This site on a cyanobacterial helix-turn-helix domain-containing protein posed a mixed chemical problem: exposed leucines and aromatic rings lay among lysines and polar amides. A binder had to cover nonpolar surface without stranding the polar groups around it. All structures and binding effects described here were predicted by computation, and none was measured experimentally.

Target sequence: MKIEIAETADELKTLLGKQKTSQKFLRVQALYLLKTGQVKTVTDLSNLLGKHRVTVQNWLKLYKKEGLQGLLQDRHSGGRKSSIPDWAIEELKKKVKEKKEFKTYGEIQQWFKEELGVDASYMAVYELVRYKLKAKVKSRKSRTDR

Starting minibinder: SFEERVLKILEKYEGSKSKIVRLQARIGREMLREMGVSPEMVAKALIPQFAGNAEEAARELRKLYEEDQKEKAQ

Modelled complex:
């Protein structure tokens, strides 16, 4: 995907220092790496950032449509109900396999947002864990109280 | 300090045999040292970057980040 980046490399560098969340930081970093020529394809960019290609594509699409202001706005993402893509479900399964236990569904929700860039609702996370991971959890019958 | 510990991990992985890991680490160090990005932000950004290419580096950095967050919560 070819994209014109209106900001200079120096402007983007300055913006990186001002970001308050890792998600916005990575979005600005994506632009910076493209502007400075350190990567040339969305595939290489996503690999370097440790993000899925689709996530990065969506950032660039938003930037093309609304510029930096749209890309960095804290507004609700605007549209779709939170759904958890299959690749994010696989990452959660890997985390559970490492015996890194989450204490609450909110913790998982935050992990999805901060680590994977997935904006999942509390209910979507609850349903995922109850539905898919319950079938794979060692204590899947622990909720026998009813 | 947390910043110094993050920098040590980055300097270690600037010597990685993986070209992409070296680049990730070098960019991270430059952001920390030259662009005014906080060490917390650098760590949070680099953990997922390392996880796909250098799981050990991601684990080291995550452990350090979690220890730092635990100390600040006291």
């Amino acid at each position: 995907m070819k994209i014109e980046i209106a900001e200079t490399a120096d402007e983007l560098k300055t913006l990186l220092g001002k970001q308050k969340t890792s998600q916005k930081f990575l979005r600005v970093q994506a632009l910076y790496l493209l502007k400075t020529g350190q990567v040339k394809t969305v595939t290489d960019l996503s690999n370097l950032l440790g993000k899925h290609r689709v996530t990065v594509q969506n950032w660039l699409k938003l930037y093309k449509k609304e510029g930096l202001q749209g890309l960095l706005q804290d507004r609700h993402s605007g549209g779709r109900k939170s759904s958890i893509p299959d690749w994010a479900i696989e990452e959660l399964k890997k985390k559970v396999k490492e015996k890194k236990e989450f204490k609450t569904y909110g913790e998982i929700q935050q992990w999805f947002k901060e680590e994977l860039g997935v904006d999942a609702s509390y209910m979507a996370v609850y349903e995922l864990v109850r539905y898919k991971l319950k079938a794979k959890v060692k204590s899947r019958k622990s909720r026998t109280d009813r | 300090s947390f910043e110094e510990r993050v920098l040590k991990i980055l300097e270690k992985y600037e010597g990685s045999k993986s070209k992409i890991v070296r680049l990730q680490a070098r960019i991270g160090r430059e952001m920390l040292r030259e662009m005014g990005v906080s060490p917390e932000m650098v760590a949070k950004a680099l953990i997922p970057q390392f996880a796909g290419n250098a799981e050990e580096a991601a684990r080291e950095l995550r452990k350090l980040y979690e220890e730092d967050q635990k100390e600040k919560a006291q």

The 74-residue binder engaged the site mainly through helices 2 and 3. Each round changed binder residues in the template, the best design up to that point.

## Round 1: p.Arg33Ala

Arg33, in binder helix 2, had no steady target contact. Replacing it with alanine was predicted to be deleterious. Ala33 made none either, so contacts did not explain the result.

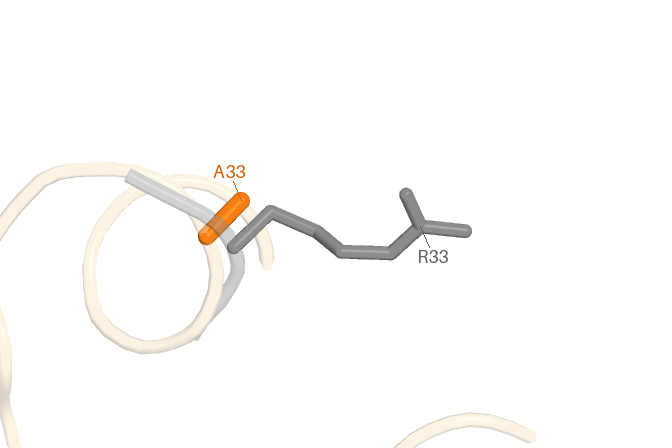
The p.Arg33Ala change, with no target residue near enough to draw; close-ups show old side chains in gray, new ones in orange and target residues in blue. These views use one predicted model apiece and draw its polar contacts as dashes; the text follows the consensus of the predictions, so the two can differ.

## Round 2: p.Ile27Val

Ile27, in helix 2, grazed target Gln29, Leu33, Gln38 and Leu48. With valine, the design ranked worse. No reliable pose emerged, but the shorter side chain may have reached the leucines less well.

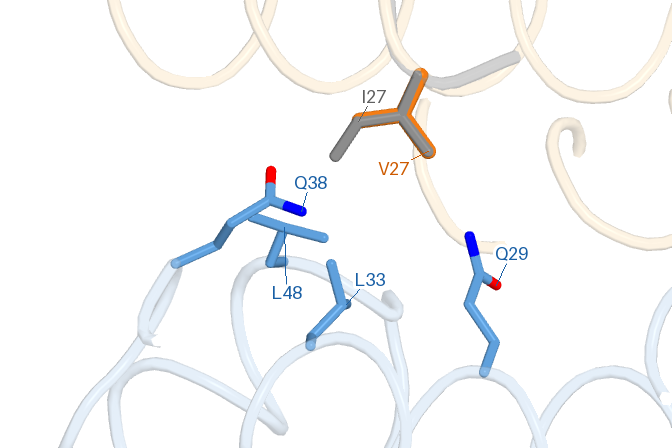
The p.Ile27Val variant laid onto the template's pose, with target Gln29, Leu33, Gln38 and Leu48.

## Round 3: p.Gln49Phe

Gln49, in helix 3, hydrogen-bonded to target Gln29 and rested against target Leu49. The modelled interaction became much weaker with phenylalanine. Its binding geometry was uncertain, though a bulky ring presumably could not replace the amide's hydrogen bond.

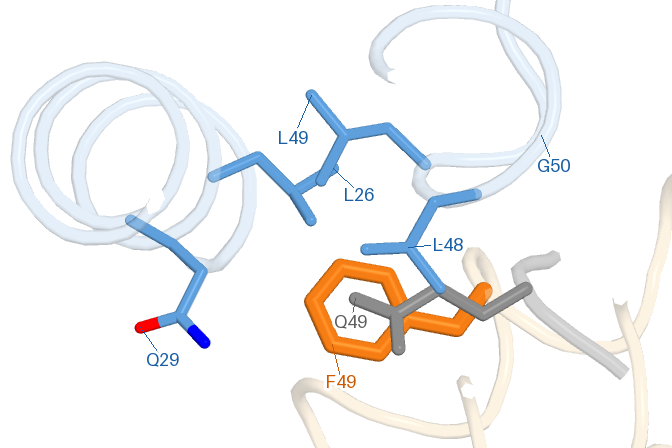
The p.Gln49Phe change near target Leu26, Gln29 and Leu49.

## Round 4: p.Ile27Thr

Threonine replaced Ile27, which lightly contacted target Leu33, Leu48 and the nearby glutamines. This variant ranked worse and could not be placed with confidence. Threonine and valine both retain isoleucine's branching, suggesting that the position needed its full nonpolar length.

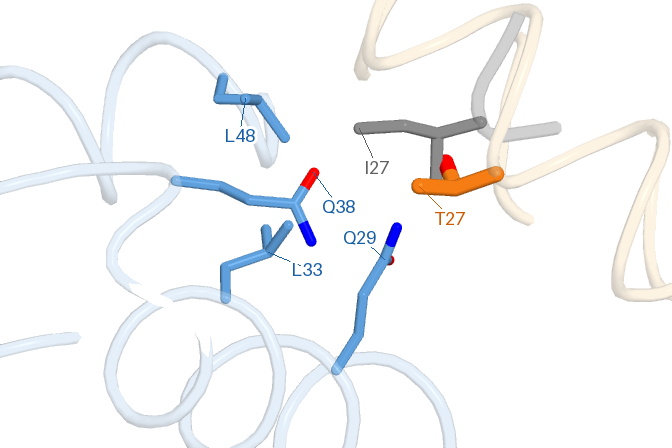
The p.Ile27Thr change with target Gln29, Leu33, Gln38 and Leu48.

## Round 5: p.Pro48Asp/p.Gln49Phe

In helix 3, Pro48 brushed target Leu49 and Gly50, while Gln49 bonded to target Gln29. The double change was expected to reduce affinity greatly. No dependable pose was obtained. Because Phe49 alone had caused a large loss, the effect of Asp48 remained unresolved.

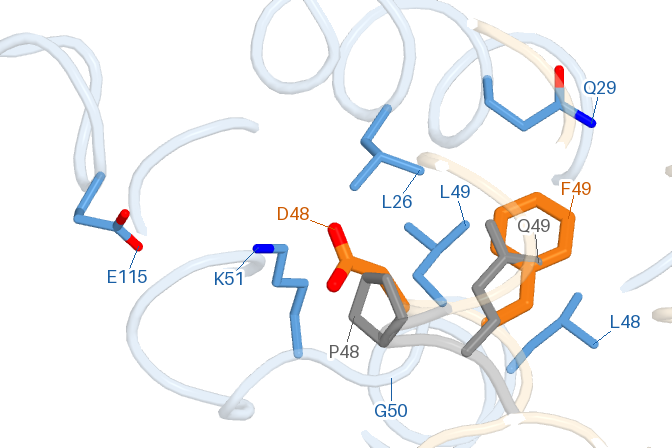
The p.Pro48Asp/p.Gln49Phe changes near target Gln29, Leu49, Gly50 and Lys51.

## Round 6: p.Ile20Tyr/p.Arg62Lys

Ile20, in helix 2, lay against target Asn47 and Leu48; Arg62, in helix 4, had no persistent contact. The pair was predicted to be deleterious. Tyr20 contacted and hydrogen-bonded to target Asp44 instead, and Lys62 stayed off the interface. The new bond may not have repaid the lost leucine packing, although neither change was tested alone.

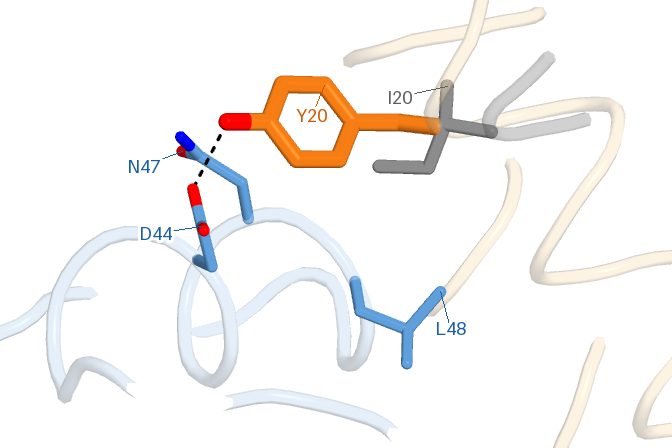
The p.Ile20Tyr change with target Asp44, Asn47 and Leu48.

## Round 7: p.Pro48Glu/p.Gly52Arg

Pro48 only skimmed target Leu49 and Gly50, and Gly52, a turn further along helix 3, made no steady contact. This design ranked far better and became the template.

Glu48 formed a salt bridge with target Lys51, hydrogen-bonded to Ser22 and lay against Leu26. Arg52 reached target Gly50 and hydrogen-bonded to His52. The pose shifted: binder Gln24 gained a bond to the target's Asn47 backbone, Met31 reached target Leu16 and Tyr32, and Lys44 left target Ser22. Complementary polar groups probably helped, as may removing proline and glycine from a helix, but the two contributions were not separated.

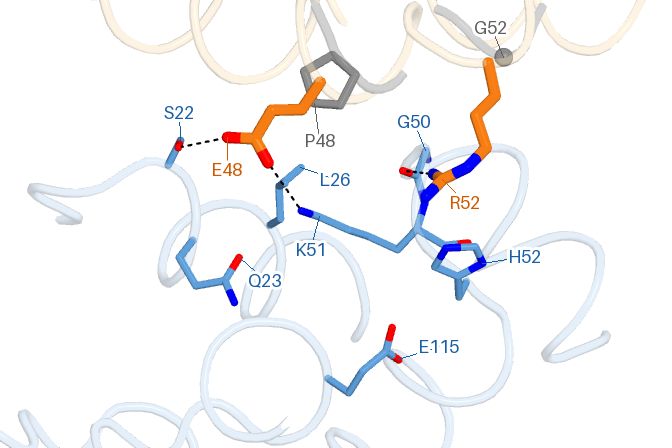
The p.Pro48Glu/p.Gly52Arg changes with target Ser22, Leu26, Gly50, Lys51 and His52.

## Round 8: p.Met41Leu/p.Arg52Val

Met41, in helix 3, covered target Lys20, Thr21, Ser22 and Phe25, while Arg52 engaged target Gly50 and His52. Together, the changes weakened the modelled interaction. Leu41 contacted target Gln19, Lys20 and Thr21, abandoning Ser22 and Phe25. Val52 had no steady partner, and binder Glu48 lost its bond to target Ser22. Either change could have been responsible.

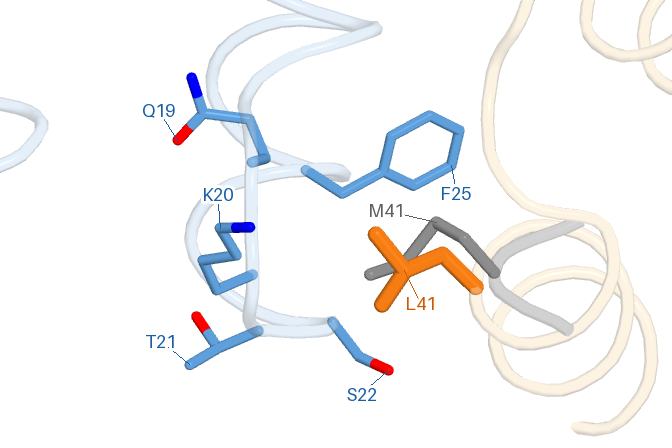
The p.Met41Leu change with target Gln19, Lys20, Thr21, Ser22 and Phe25.

## Round 9: p.Arg52Phe

Phenylalanine alone replaced Arg52, the partner of target Gly50 and His52. A reduction in affinity was predicted. Phe52 found no lasting contact, and binder Met31, Glu48 and Gln49 lost contacts with target Tyr32, Ser22 and Leu26, respectively. Arginine's flexible, hydrogen-bonding side chain apparently suited this target loop better.

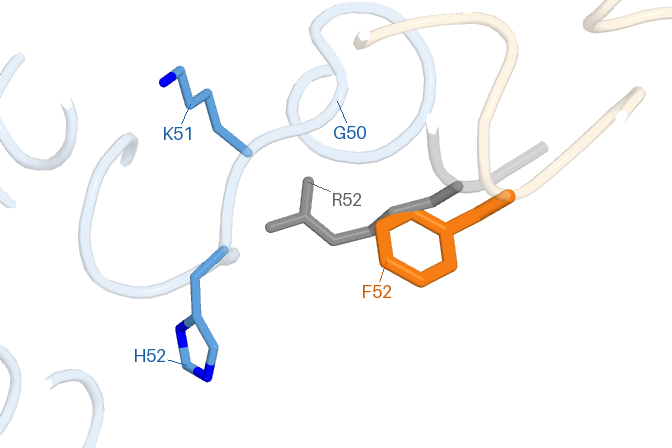
The p.Arg52Phe change near target Gly50, Lys51 and His52.

## Round 10: p.Arg52Tyr

Tyrosine offered a ring and a hydroxyl in place of the arginine that bonded to target His52. It ranked worse than the template. Tyr52 retained contact with target Gly50 but formed no hydrogen bond, and binder Met31 again left target Tyr32. A hydroxyl seemed insufficient without arginine's reach and geometry.

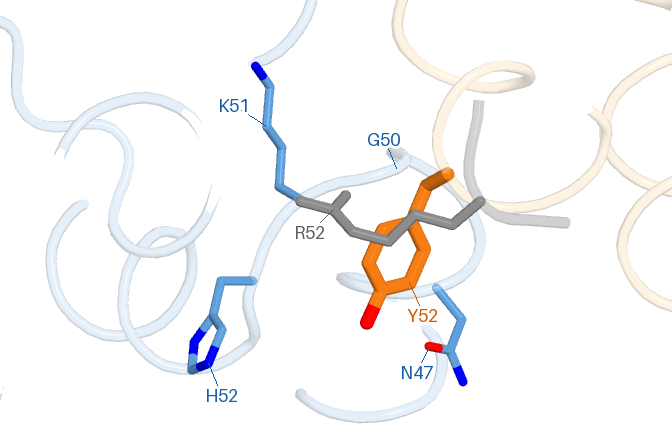
The p.Arg52Tyr change with target Asn47, Gly50, Lys51 and His52.

## Round 11: p.Ile27Phe/p.Glu48Phe

Ile27 now sat against target Leu33 and Leu48, and Glu48 engaged target Ser22, Leu26 and Lys51. Introducing both rings was predicted to be strongly deleterious. Phe27 contacted target Leu33 and Gln38, losing Leu48; Phe48 merely grazed target Gly50 and Glu115. Binder Arg26 and Met31 also lost contacts. The missing salt bridge and crowding at position 27 were both plausible causes.

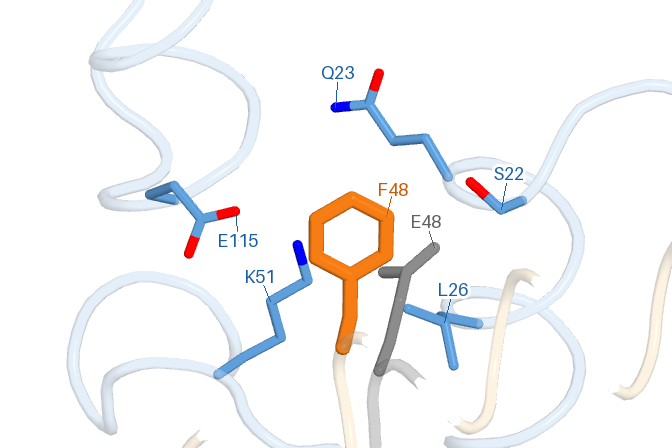
The p.Glu48Phe change near target Ser22, Leu26, Lys51 and Glu115.

## Round 12: p.Gln24Met

Gln24, in helix 2, hydrogen-bonded to the backbone of target Asn47 and Leu48 and also rested on that leucine. Methionine made the modelled interaction far weaker. Met24 preserved the packing but neither bond, and binder Met31 lost target Tyr32. Since the two side chains are similar in size, the amide was probably what mattered.

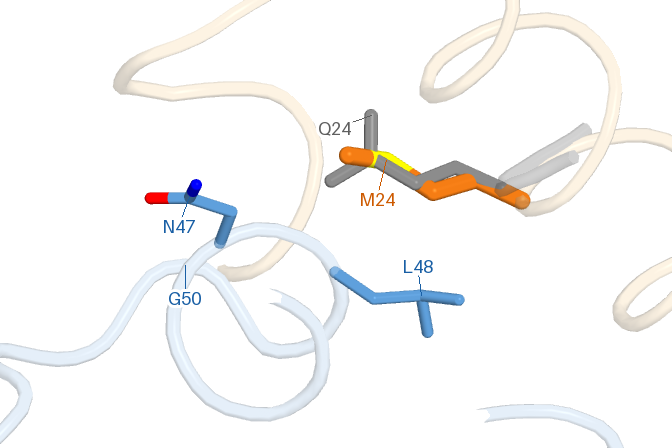
The p.Gln24Met change with target Asn47, Leu48 and Gly50.

## Round 13: p.Met41Ser/p.Arg52Trp

Met41 spanned target Lys20, Thr21, Ser22 and Phe25, and Arg52 bonded to target His52. The combination ranked far worse. Ser41 retained only target Phe25, while Trp52 lay along target Gly50, Lys51 and His52 without hydrogen bonding. Binder Arg26 and Met31 shed contacts too. Reduced coverage and the missing bond may both have contributed.

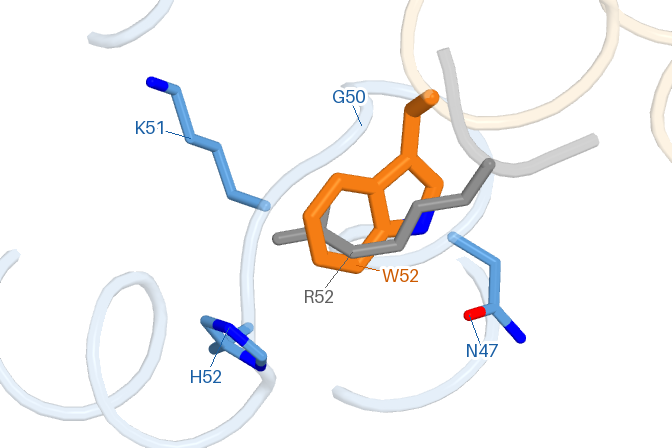
The p.Arg52Trp change with target Asn47, Gly50, Lys51 and His52.

## Round 14: p.Arg26Phe

Arg26, in helix 2, hydrogen-bonded to target Gln38. Phenylalanine here was expected to reduce affinity. Phe26 had no steady contact, suggesting that a polar interaction had been surrendered with no packing in return.

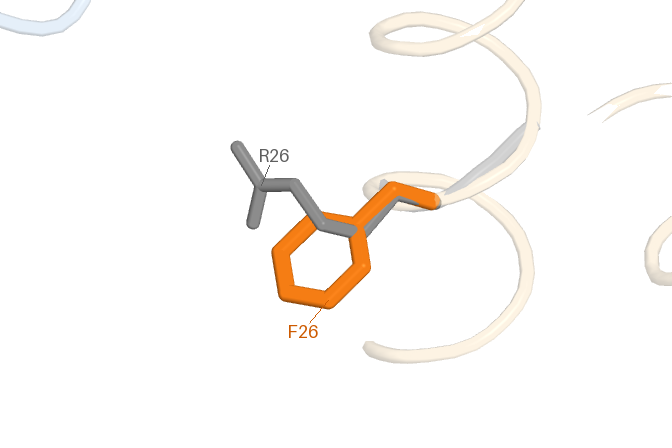
The p.Arg26Phe change, with the old binder laid onto the new pose and no target residue near enough to draw.

## Round 15: p.Met41Ile

Isoleucine replaced Met41 over target Lys20, Thr21, Ser22 and Phe25. The change was predicted to be beneficial and was carried forward. Ile41 kept these partners, while binder Val37 reached target Leu16 and Ala45 reached target Leu26. Binder Met31 left target Gln29, and Glu48 and Asn53 lost hydrogen bonds. The stiffer, branched side chain may have seated helix 3 more snugly on the nonpolar surface.

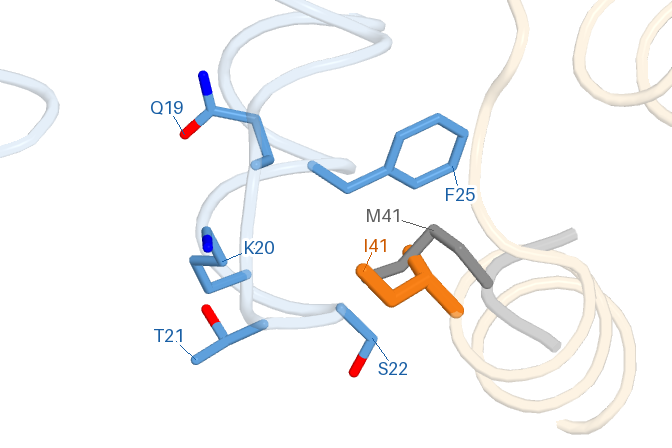
The p.Met41Ile change with target Lys20, Thr21, Ser22 and Phe25.

## Round 16: p.Glu34Ile

Glu34, in the loop after helix 2, had no regular target partner. With isoleucine, the modelled interaction grew stronger, and the change was retained. Ile34 settled against target Lys13 and Leu16, which binder Met35 and Val37, respectively, relinquished. Met35 also left target Tyr32, while binder Glu30 gained hydrogen bonds to target Tyr32 and Gln38. Isoleucine likely suited the leucine and the lysine's hydrocarbon stem better than a carboxylate did.

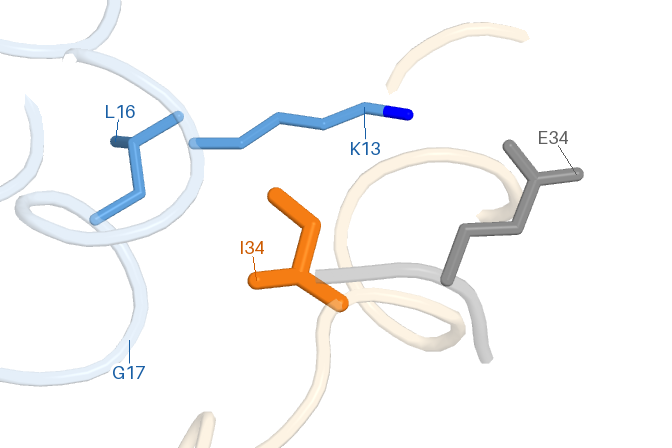
The p.Glu34Ile change with target Lys13, Leu16 and Gly17.

## Final design and site preferences

The best design carried p.Glu34Ile/p.Met41Ile/p.Pro48Glu/p.Gly52Arg. It ranked far better than the start, and its interface was predicted with confidence.

Final sequence: SFEERVLKILEKYEGSKSKIVRLQARIGREMLRIMGVSPEIVAKALIEQFARNAEEAARELRKLYEEDQKEKAQ

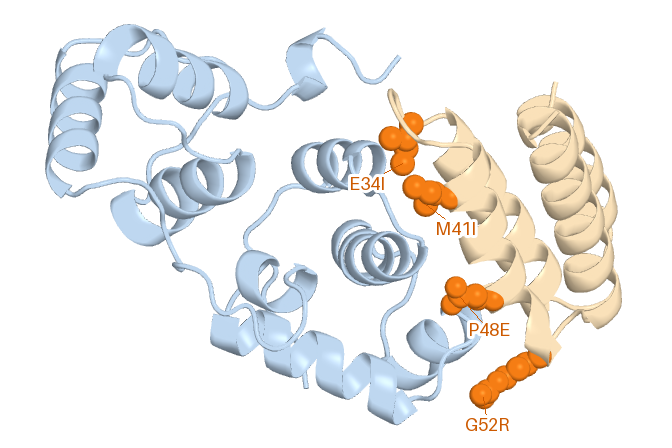
The final complex, with the target in pale blue, the binder in pale orange and side chains that differ from the start as orange spheres.

The predictions favored aliphatic binder side chains over the target's nonpolar surfaces: Ile27 on Leu33 and Leu48, Ile34 on Lys13 and Leu16, and Ile41 on Lys20, Thr21 and Phe25. Binder Ile20, Leu23, Met31 and Ala45 extended this coverage, though none was varied alone.

They also favored specific polar pairings: binder Gln24 with the target's Asn47 and Leu48 backbone, Gln49 with target Gln29, Arg52 with target His52 and, less directly tested, Glu48 with target Lys51 and Ser22. Keeping binder Arg26 and Arg33 was preferred as well, although neither held a steady contact in the final model. The computed rankings argued against shortening Ile27, removing the amide at position 24, or trading the hydrogen-bonding side chains at positions 26, 49 and 52 for aromatic rings.